The binder covers a surface of mycothiol acetyltransferase from Paracoccaceae made mostly of β-strands, where leucines lie among acidic residues and arginines, with loops alongside. The binder is a nanobody, and numbering runs sequentially along each chain rather than by an antibody scheme. Nothing here has been made or assayed: all structures and outcomes are computed.

Target sequence: MTPIELEVLHAKASESPWSARSFEQQLAQPGAILATYPHAFALGCVTLDEAELLQIATDPSYQRKGCGRMMLDQFETLARERDCTRLLLEVAAHNAPAIALYTKAGWQLDGVRAKYYRLKNGQRADALLMSKSI

Starting nanobody: QLQLVESGGGLVQAGGSMRLSCAASRNDYGYLVGWHRQAPGKQRELVAKIQFGFPRYADSVKGRFTISRDNTKNTVYLQMNSLKVEDTAVYYCAAGEGFMEFDYWGQGTQVTVSS

Predicted starting complex, target first:
């Protein structure tokens, strides 16, 4: 998928979509990994033996039960091909659907970054730090 | 906004030890800190990092180098043991906020390992 195609899909799936330029910049990083499936993607970055999941999205019009899990599994496969032994992510503490997805997929809570996200109302929200050994 | 200042570099004999320090200007900088190094004529390489509290190392330094963090002093350390001539480089402290990408860099400190 191109950065423009990622932008179009992400805009359908996220309240805070990345621009095509942001995708282009991230894909240019040495450790960048991109898992794609028709109407879905997972984007991450490898540093040393760890891969961080940065963005995961599925087109709502083609969303099926298990699509999120399938993208996580594809991301994990790519990370294993890069000799990674751990996966990392950050998720807003109030994002219950995403947390449930990650928990069911075997991710574990490592910590909390208090008041990490800045909300539109000027308040801050906690981030959960999650990881999975592979 | 975040300033990083390295210290502790210098000349050391092969087989020796040295500890580098990196003072940070604030205590709320991200959960990604690391040490990179750049030898003459080579690309900068990541040798150690802490992300989400978990230390990780490049294969070339595993078992010899230890990264640690003292949050009470806003300081990141790199303990280097069993130093080799190929460890000679400028060492840079770096930090990032929430991504695997390092956003903030120190000016570097020279480490020279003599045979």
């Amino acid at each position: 998928m191109t950065p423009i195609e990622l932008e179009v899909l992400h805009a359908k799936a996220s309240e805070s979509p990345w621009s095509a330029r942001s995708f282009e910049q991230q894909l240019a990083q040495p450790g960048a990994i991109l898992a794609t499936y028709p109407h879905a993607f997972a984007l991450g970055c490898v540093t040393l033996d760890e891969a961080e999941l940065l963005q995961i999205a599925t087109d709502p019009s083609y969303q099926r039960k298990g699509c999120g899990r399938m993208m996580l599994d594809q991301f994990e496969t790519l990370a294993r091909e890069r000799d990674c032994t751990r996966l990392l992510l950050e998720v807003a503490a109030h994002n219950a659907p995403a947390i449930a997805l990650y928990t069911k997929a075997g991710w574990q809570l490592d910590g909390v970054r208090a008041k990490y996200y800045r909300l539109k109302n000027g308040q801050r929200a906690d981030a959960l730090l999650m990881s999975k050994s592979i | 906004q975040l300033q990083l200042v390295e210290s502790g570099g210098g000349l050391v004999q092969a087989g020796g030890s040295m500890r580098l320090s990196c003072a940070a200007s604030r205590n709320d900088y991200g959960y990604l800190v690391g040490w990179h190094r750049q030898a003459p004529g080579k690309q900068r390489e990541l040798v150690a990092k802490i992300q989400f509290g978990f230390p990780r190392y490049a294969d070339s330094v595993k078992g010899r180098f230890t990264i640690s963090r003292d949050n009470t002093k806003n300081t990141v350390y790199l303990q280097m043991n069993s130093l080799k001539v190929e460890d000679t480089a400028v060492y840079y402290c770096a930090a990032g906020e929430g991504f695997m990408e390092f956003d903030y860099w120190g000016q570097g400190t020279q480490v020279t390992v003599s045979s």

## Trial 1: G30N

What happens when a CDR1 glycine becomes asparagine? G30N is predicted to improve binding greatly and is carried forward. G30 only grazes target R113, and N30 holds no lasting contact, so contacts do not explain the gain. Replacing a flexible glycine may steady the loop.

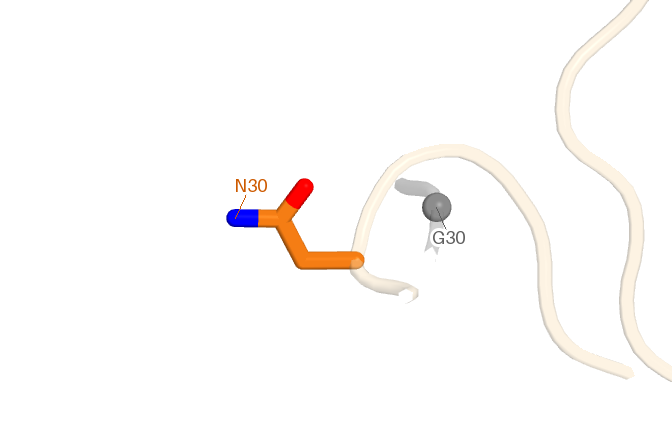
G30N, with the old binder laid onto the new pose and no target residue near enough to draw; close-ups show old side chains gray, new ones orange and target residues blue. In every panel, a dashed line is a polar contact in that particular model; some don't hold up in repeat predictions, and the text doesn't count them.

## Trial 2: Y31W and F52V

How does a larger ring in CDR1 combine with a smaller side chain in CDR2? Y31W with F52V ranks far lower than the best design so far. Y31 hydrogen-bonds to target E52 and rests against R113 and L129, whereas W31 keeps only R113 and adds Y116. V52 gives up the close contact F52 has with target L88, L89 and L129. Either change could be responsible.

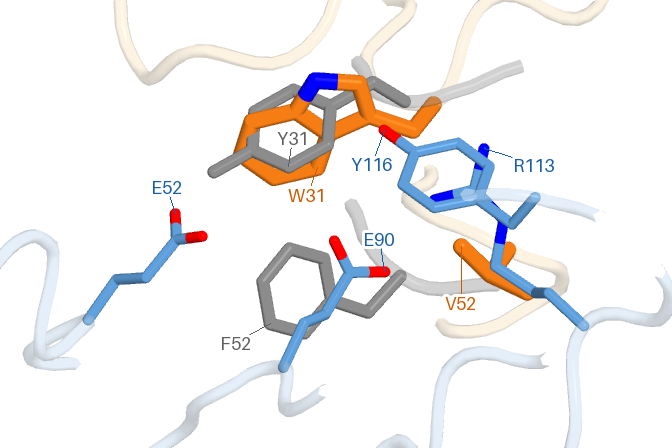
Y31W and F52V, with the old binder laid onto the new pose, beside target E52, E90, R113 and Y116.

## Trial 3: F52V and A58Y

What if F52V comes with A58Y, also in CDR2? The predicted loss is large, and the binder cannot be placed reliably. Valine may be too short for the target leucines that F52 covers, while tyrosine adds bulk where A58 brushes target L48. F52V is common to this trial and the previous one, but neither isolates it.

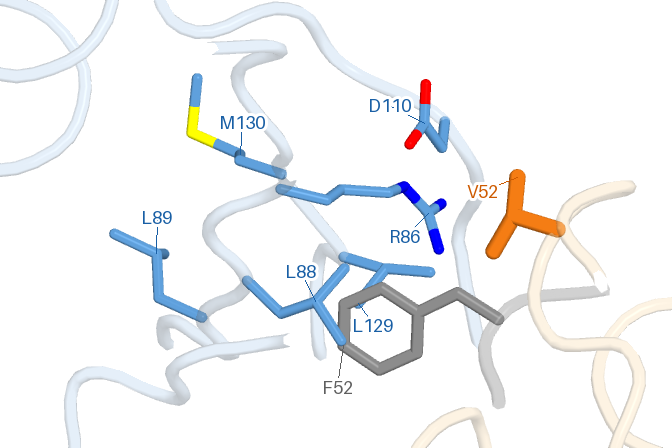
F52V with target R86, L88, L89, D110, L129 and M130.

## Trial 4: R56K and A58L

How does CDR2 fare with R56K and A58L? The modelled interface deteriorates sharply, leaving no dependable pose. Binder R56 forms salt bridges with target D49 and E50 and a hydrogen bond with T85. Lysine keeps the charge but lacks arginine's broad fan of hydrogen-bond donors, which may matter here. Crowding from A58L could also contribute.

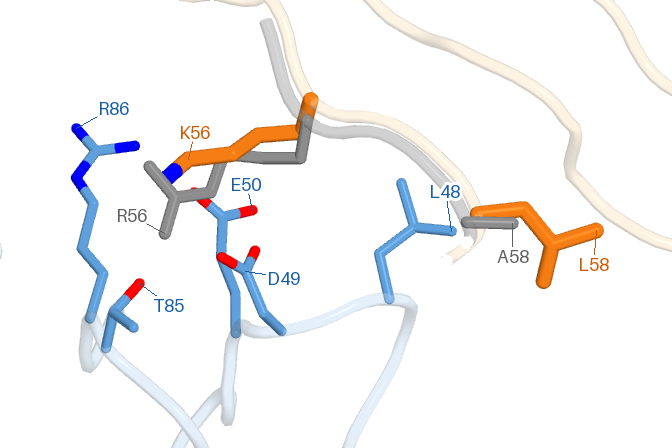
R56K and A58L with target L48, D49, E50, T85 and R86.

## Trial 5: F99L

What does trading a CDR3 phenylalanine for leucine do? F99L is predicted to impair binding. F99 lies against target L54, while L99 settles among E52, L89, E90 and L129. Binder Y31 and Q51 lose their hydrogen bonds to target E52, and Y31 also leaves L129, suggesting that L99 and Y31 compete for this patch.

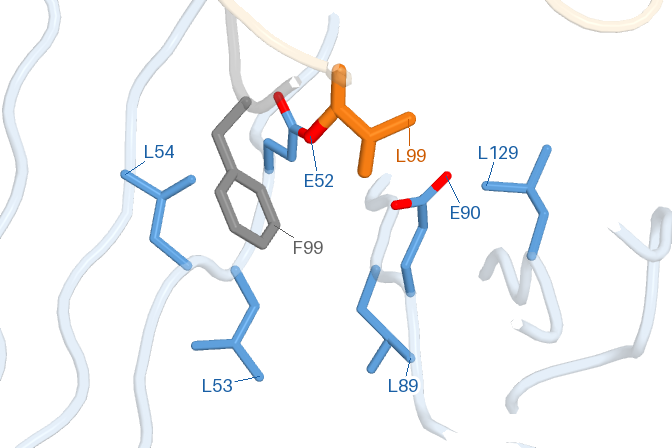
F99L with target E52, L53, L54, L89, E90 and L129.

## Trial 6: Y31L and F99L

And if Y31L in CDR1 accompanies F99L? The pair ranks higher than the best design so far, and both changes are kept. L31 only skims target R113, giving up the tyrosine's hold on E52 and L129, while L99 nestles among target E52, L88, L89, E90 and L129. Binder N30 gains hydrogen bonds with the target's V112 backbone and R113. Binder F52 trades L88 for D110, and Q51 lets go of E52 and L88.

Set beside trial 5, this shows that Y31L helps when L99 is present, plausibly by making room for it.

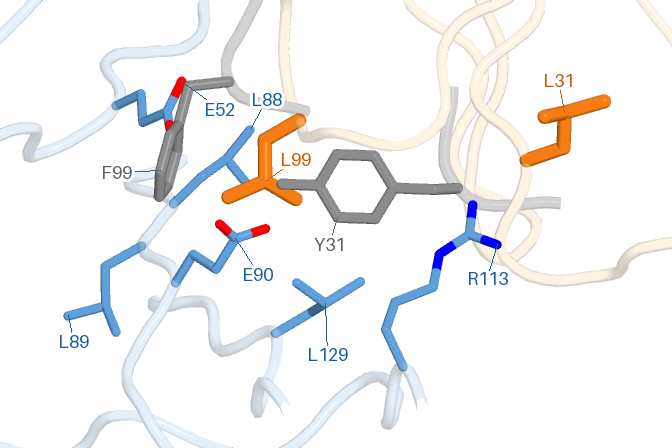
Y31L and F99L, with the old binder laid onto the new pose, beside target E52, L88, L89, E90, R113 and L129.

## Trial 7: Y29F

What follows from removing a hydroxyl in CDR1? Y29F brings a predicted loss. Both rings make only glancing contact with target D110, so the contacts leave this result unexplained.

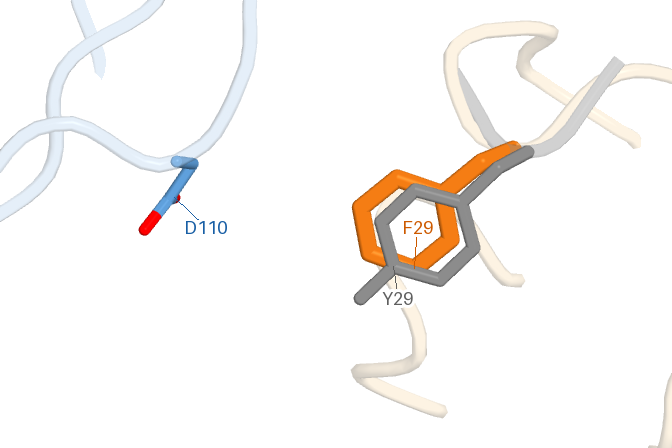
Y29F with target D110.

## Trial 8: E97Y

How does an aromatic ring compare with an acid in CDR3? E97Y ranks about level with the best design so far and is not kept. The backbone of E97 hydrogen-bonds to target R113, which Y97 merely brushes, and binder N30 also loses its bond to R113. These bonds appear to be dispensable, or their loss is offset.

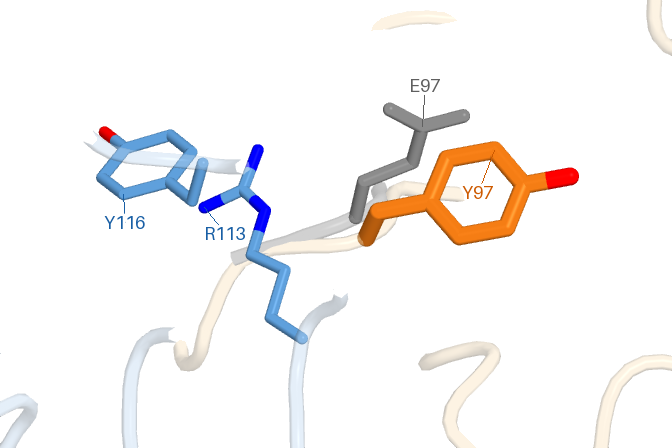
E97Y with target R113 and Y116.

## Trial 9: L31E

What does a negative charge do at CDR1 position 31? L31E is predicted to impair binding severely, and no trustworthy pose emerges. L31 sits near target R113, a possible partner for glutamate. However, the earlier tyrosine here reaches target E52, so repulsion or the cost of burying a charge may dominate.

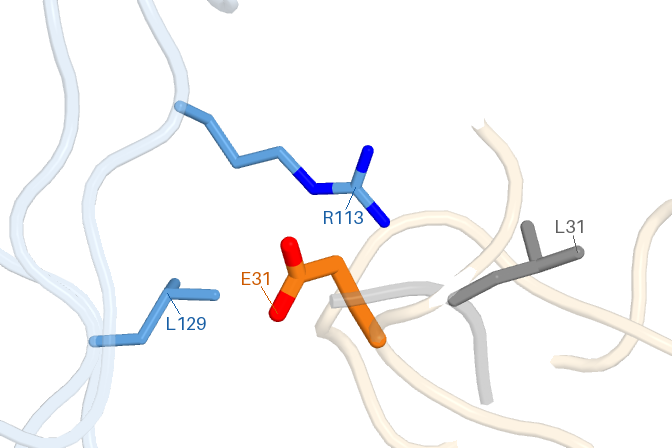
L31E, laid onto the earlier design's pose, with target R113 and L129.

## Trial 10: V33Y

What comes of enlarging a CDR1 valine to tyrosine? V33Y gives a predicted gain and joins the best design so far. Neither residue contacts the target consistently, so any benefit is probably indirect, perhaps through support for neighbouring binder loops.

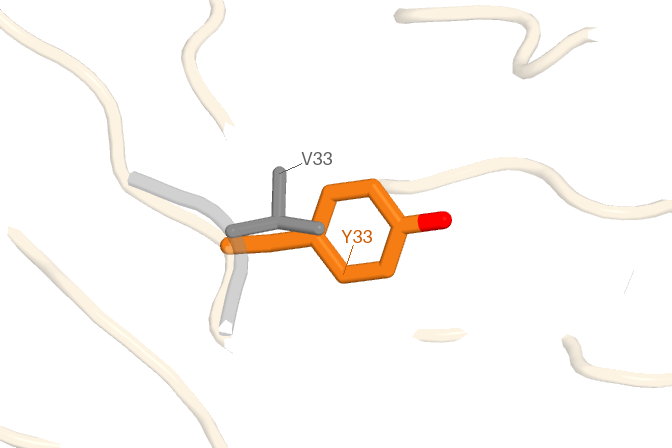
V33Y, with no target residue near enough to draw.

## Trial 11: L99I

How does leucine's isomer fare in CDR3? L99I ranks far lower. I99 retains the contacts with target E52, L88, L89 and L129 and adds E90, including a backbone hydrogen bond, while binder M100 gains L88. These contacts do not account for the loss. Isoleucine branches closer to the backbone, which might strain the loop.

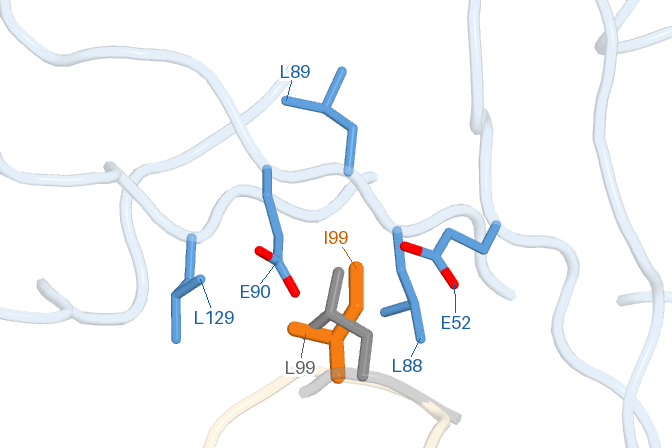
L99I with target E52, L88, L89, E90 and L129.

## Trial 12: Y57T

What if a CDR2 tyrosine shrinks to threonine? Y57T leaves predicted binding essentially unchanged, and Y57 stays. Either side chain just reaches target L48, consistent with a peripheral position. Added contact between binder K49 and target E50 brings no evident benefit.

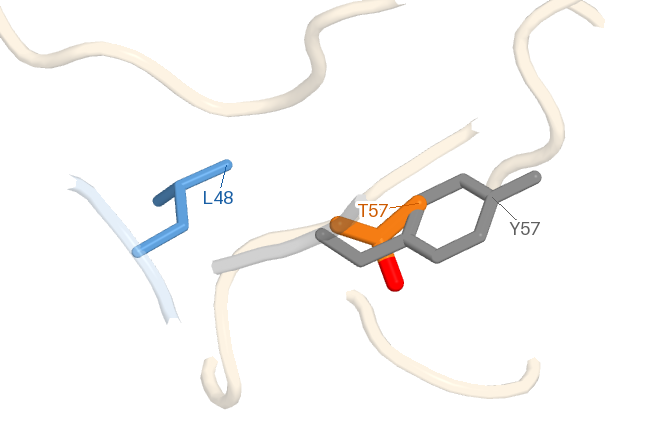
Y57T with target L48.

## Trial 13: K49H

What is the effect of histidine in place of a CDR2 lysine? With K49H, the modelled interface deteriorates greatly. K49 lies along target T47 and L48 and forms a salt bridge with E50. The shorter, mostly neutral H49 keeps L48 but offers E50 only a hydrogen bond. The pose shifts, and binder R56 loses L48, suggesting that lysine's reach and charge help position the binder.

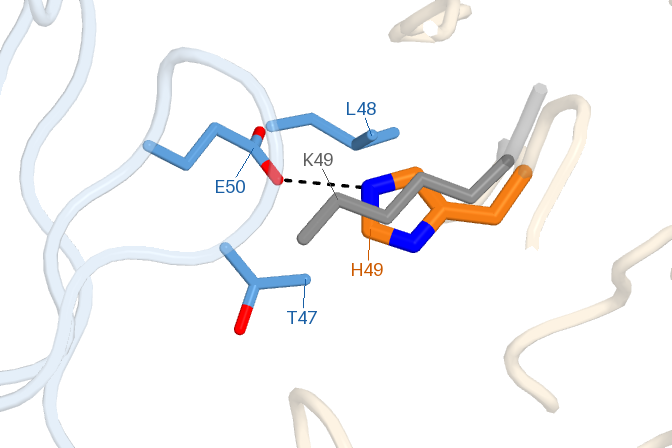
K49H with target T47, L48 and E50.

## Trial 14: F52Q and R56Q

How does CDR2 respond to two glutamines? F52Q with R56Q produces a large predicted loss and an uncertain placement. F52 covers target D110, G111 and L129, while R56 pairs with target D49 and E50. Glutamine supplies neither a broad nonpolar face nor a positive charge, and either absence could explain the outcome.

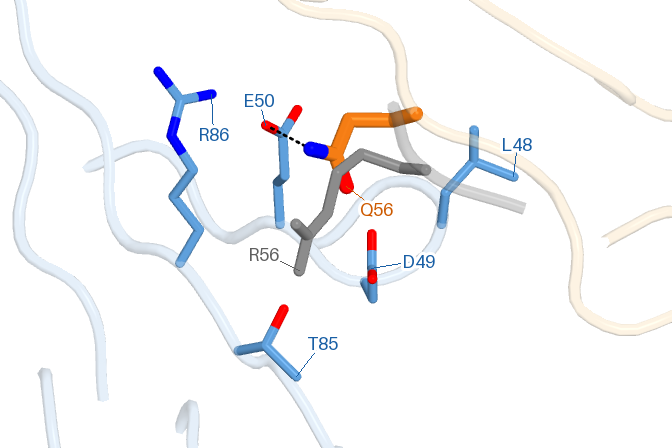
R56Q with target L48, D49, E50, T85 and R86.

## Trial 15: F54N and E97D

What about smaller side chains in both CDR2 and CDR3? F54N with E97D ranks lower. N54 still leans on target R86, and D97 keeps the backbone hydrogen bond to target R113, so no lost partner explains it. An aromatic face may suit R86 better than an amide, but the two changes cannot be separated.

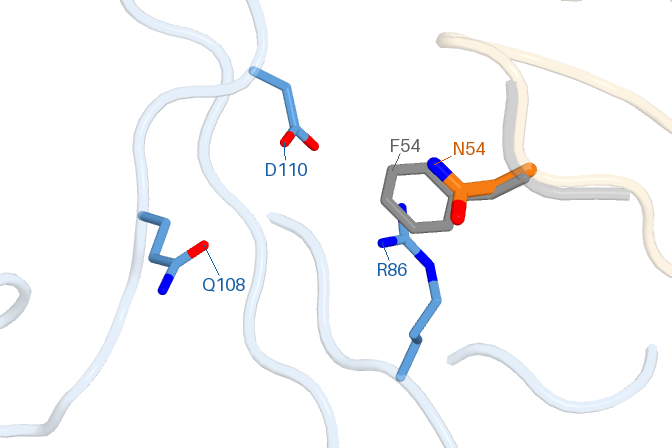
F54N with target R86, Q108 and D110.

## Trial 16: G98W and L99F

What do adjacent aromatic rings do in CDR3? Together, G98W and L99F are predicted to impair binding. Where G98 scarcely meets target R113, W98 spreads over E90, R113, Y116, A127 and L129. F99 keeps the leucine's partners and adds target E90, while binder D28 and E97 gain salt bridges to R113. The added contacts do not explain a loss; crowding or reduced loop flexibility might.

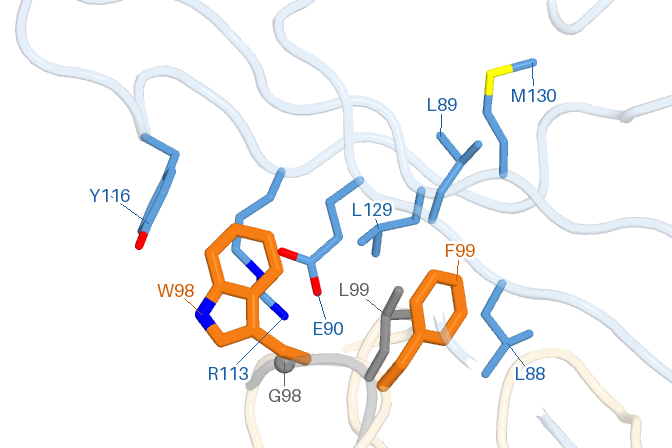
G98W and L99F with target L88, L89, E90, R113, Y116, L129 and M130.

## What the predictions favor

The best design overall comes from trial 10. It carries G30N, Y31L, V33Y and F99L, ranks far higher than the start, and has a confidently modelled interface.

Final nanobody: QLQLVESGGGLVQAGGSMRLSCAASRNDYNLLYGWHRQAPGKQRELVAKIQFGFPRYADSVKGRFTISRDNTKNTVYLQMNSLKVEDTAVYYCAAGEGLMEFDYWGQGTQVTVSS

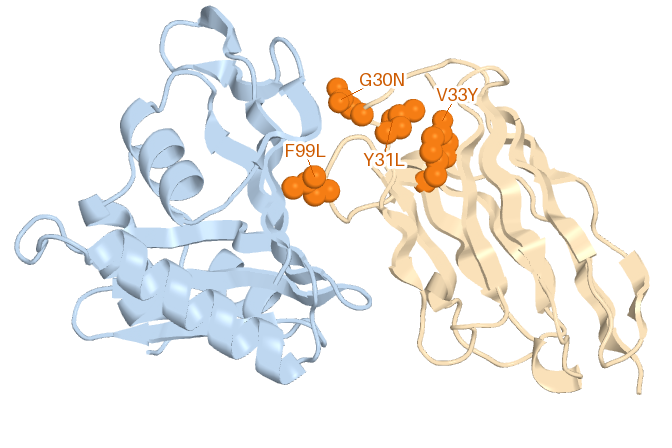
The whole final complex, with the target pale blue, the binder pale orange and side chains that differ from the start as orange spheres.

The predictions favor long, positive side chains at binder K49 and R56, facing target D49 and E50. Nonpolar contacts complete the core: binder F52 against D110, G111 and L129, binder L99 among E52 and the strand leucines, and binder M100 near C45 and T47. Binder F54 meets target R86, and framework L46 meets target L48. No trial varies L46 or M100.

In CDR1, the predictions favor asparagine at 30, tyrosines at 29 and 33, and leucine at 31 paired with leucine at 99. Positions 57 and 97 show some tolerance. They disfavor an acid at 31, histidine at 49, isoleucine at 99, paired aromatics at 98 and 99, and the combinations that remove the rings at 52 or 54 or the arginine at 56.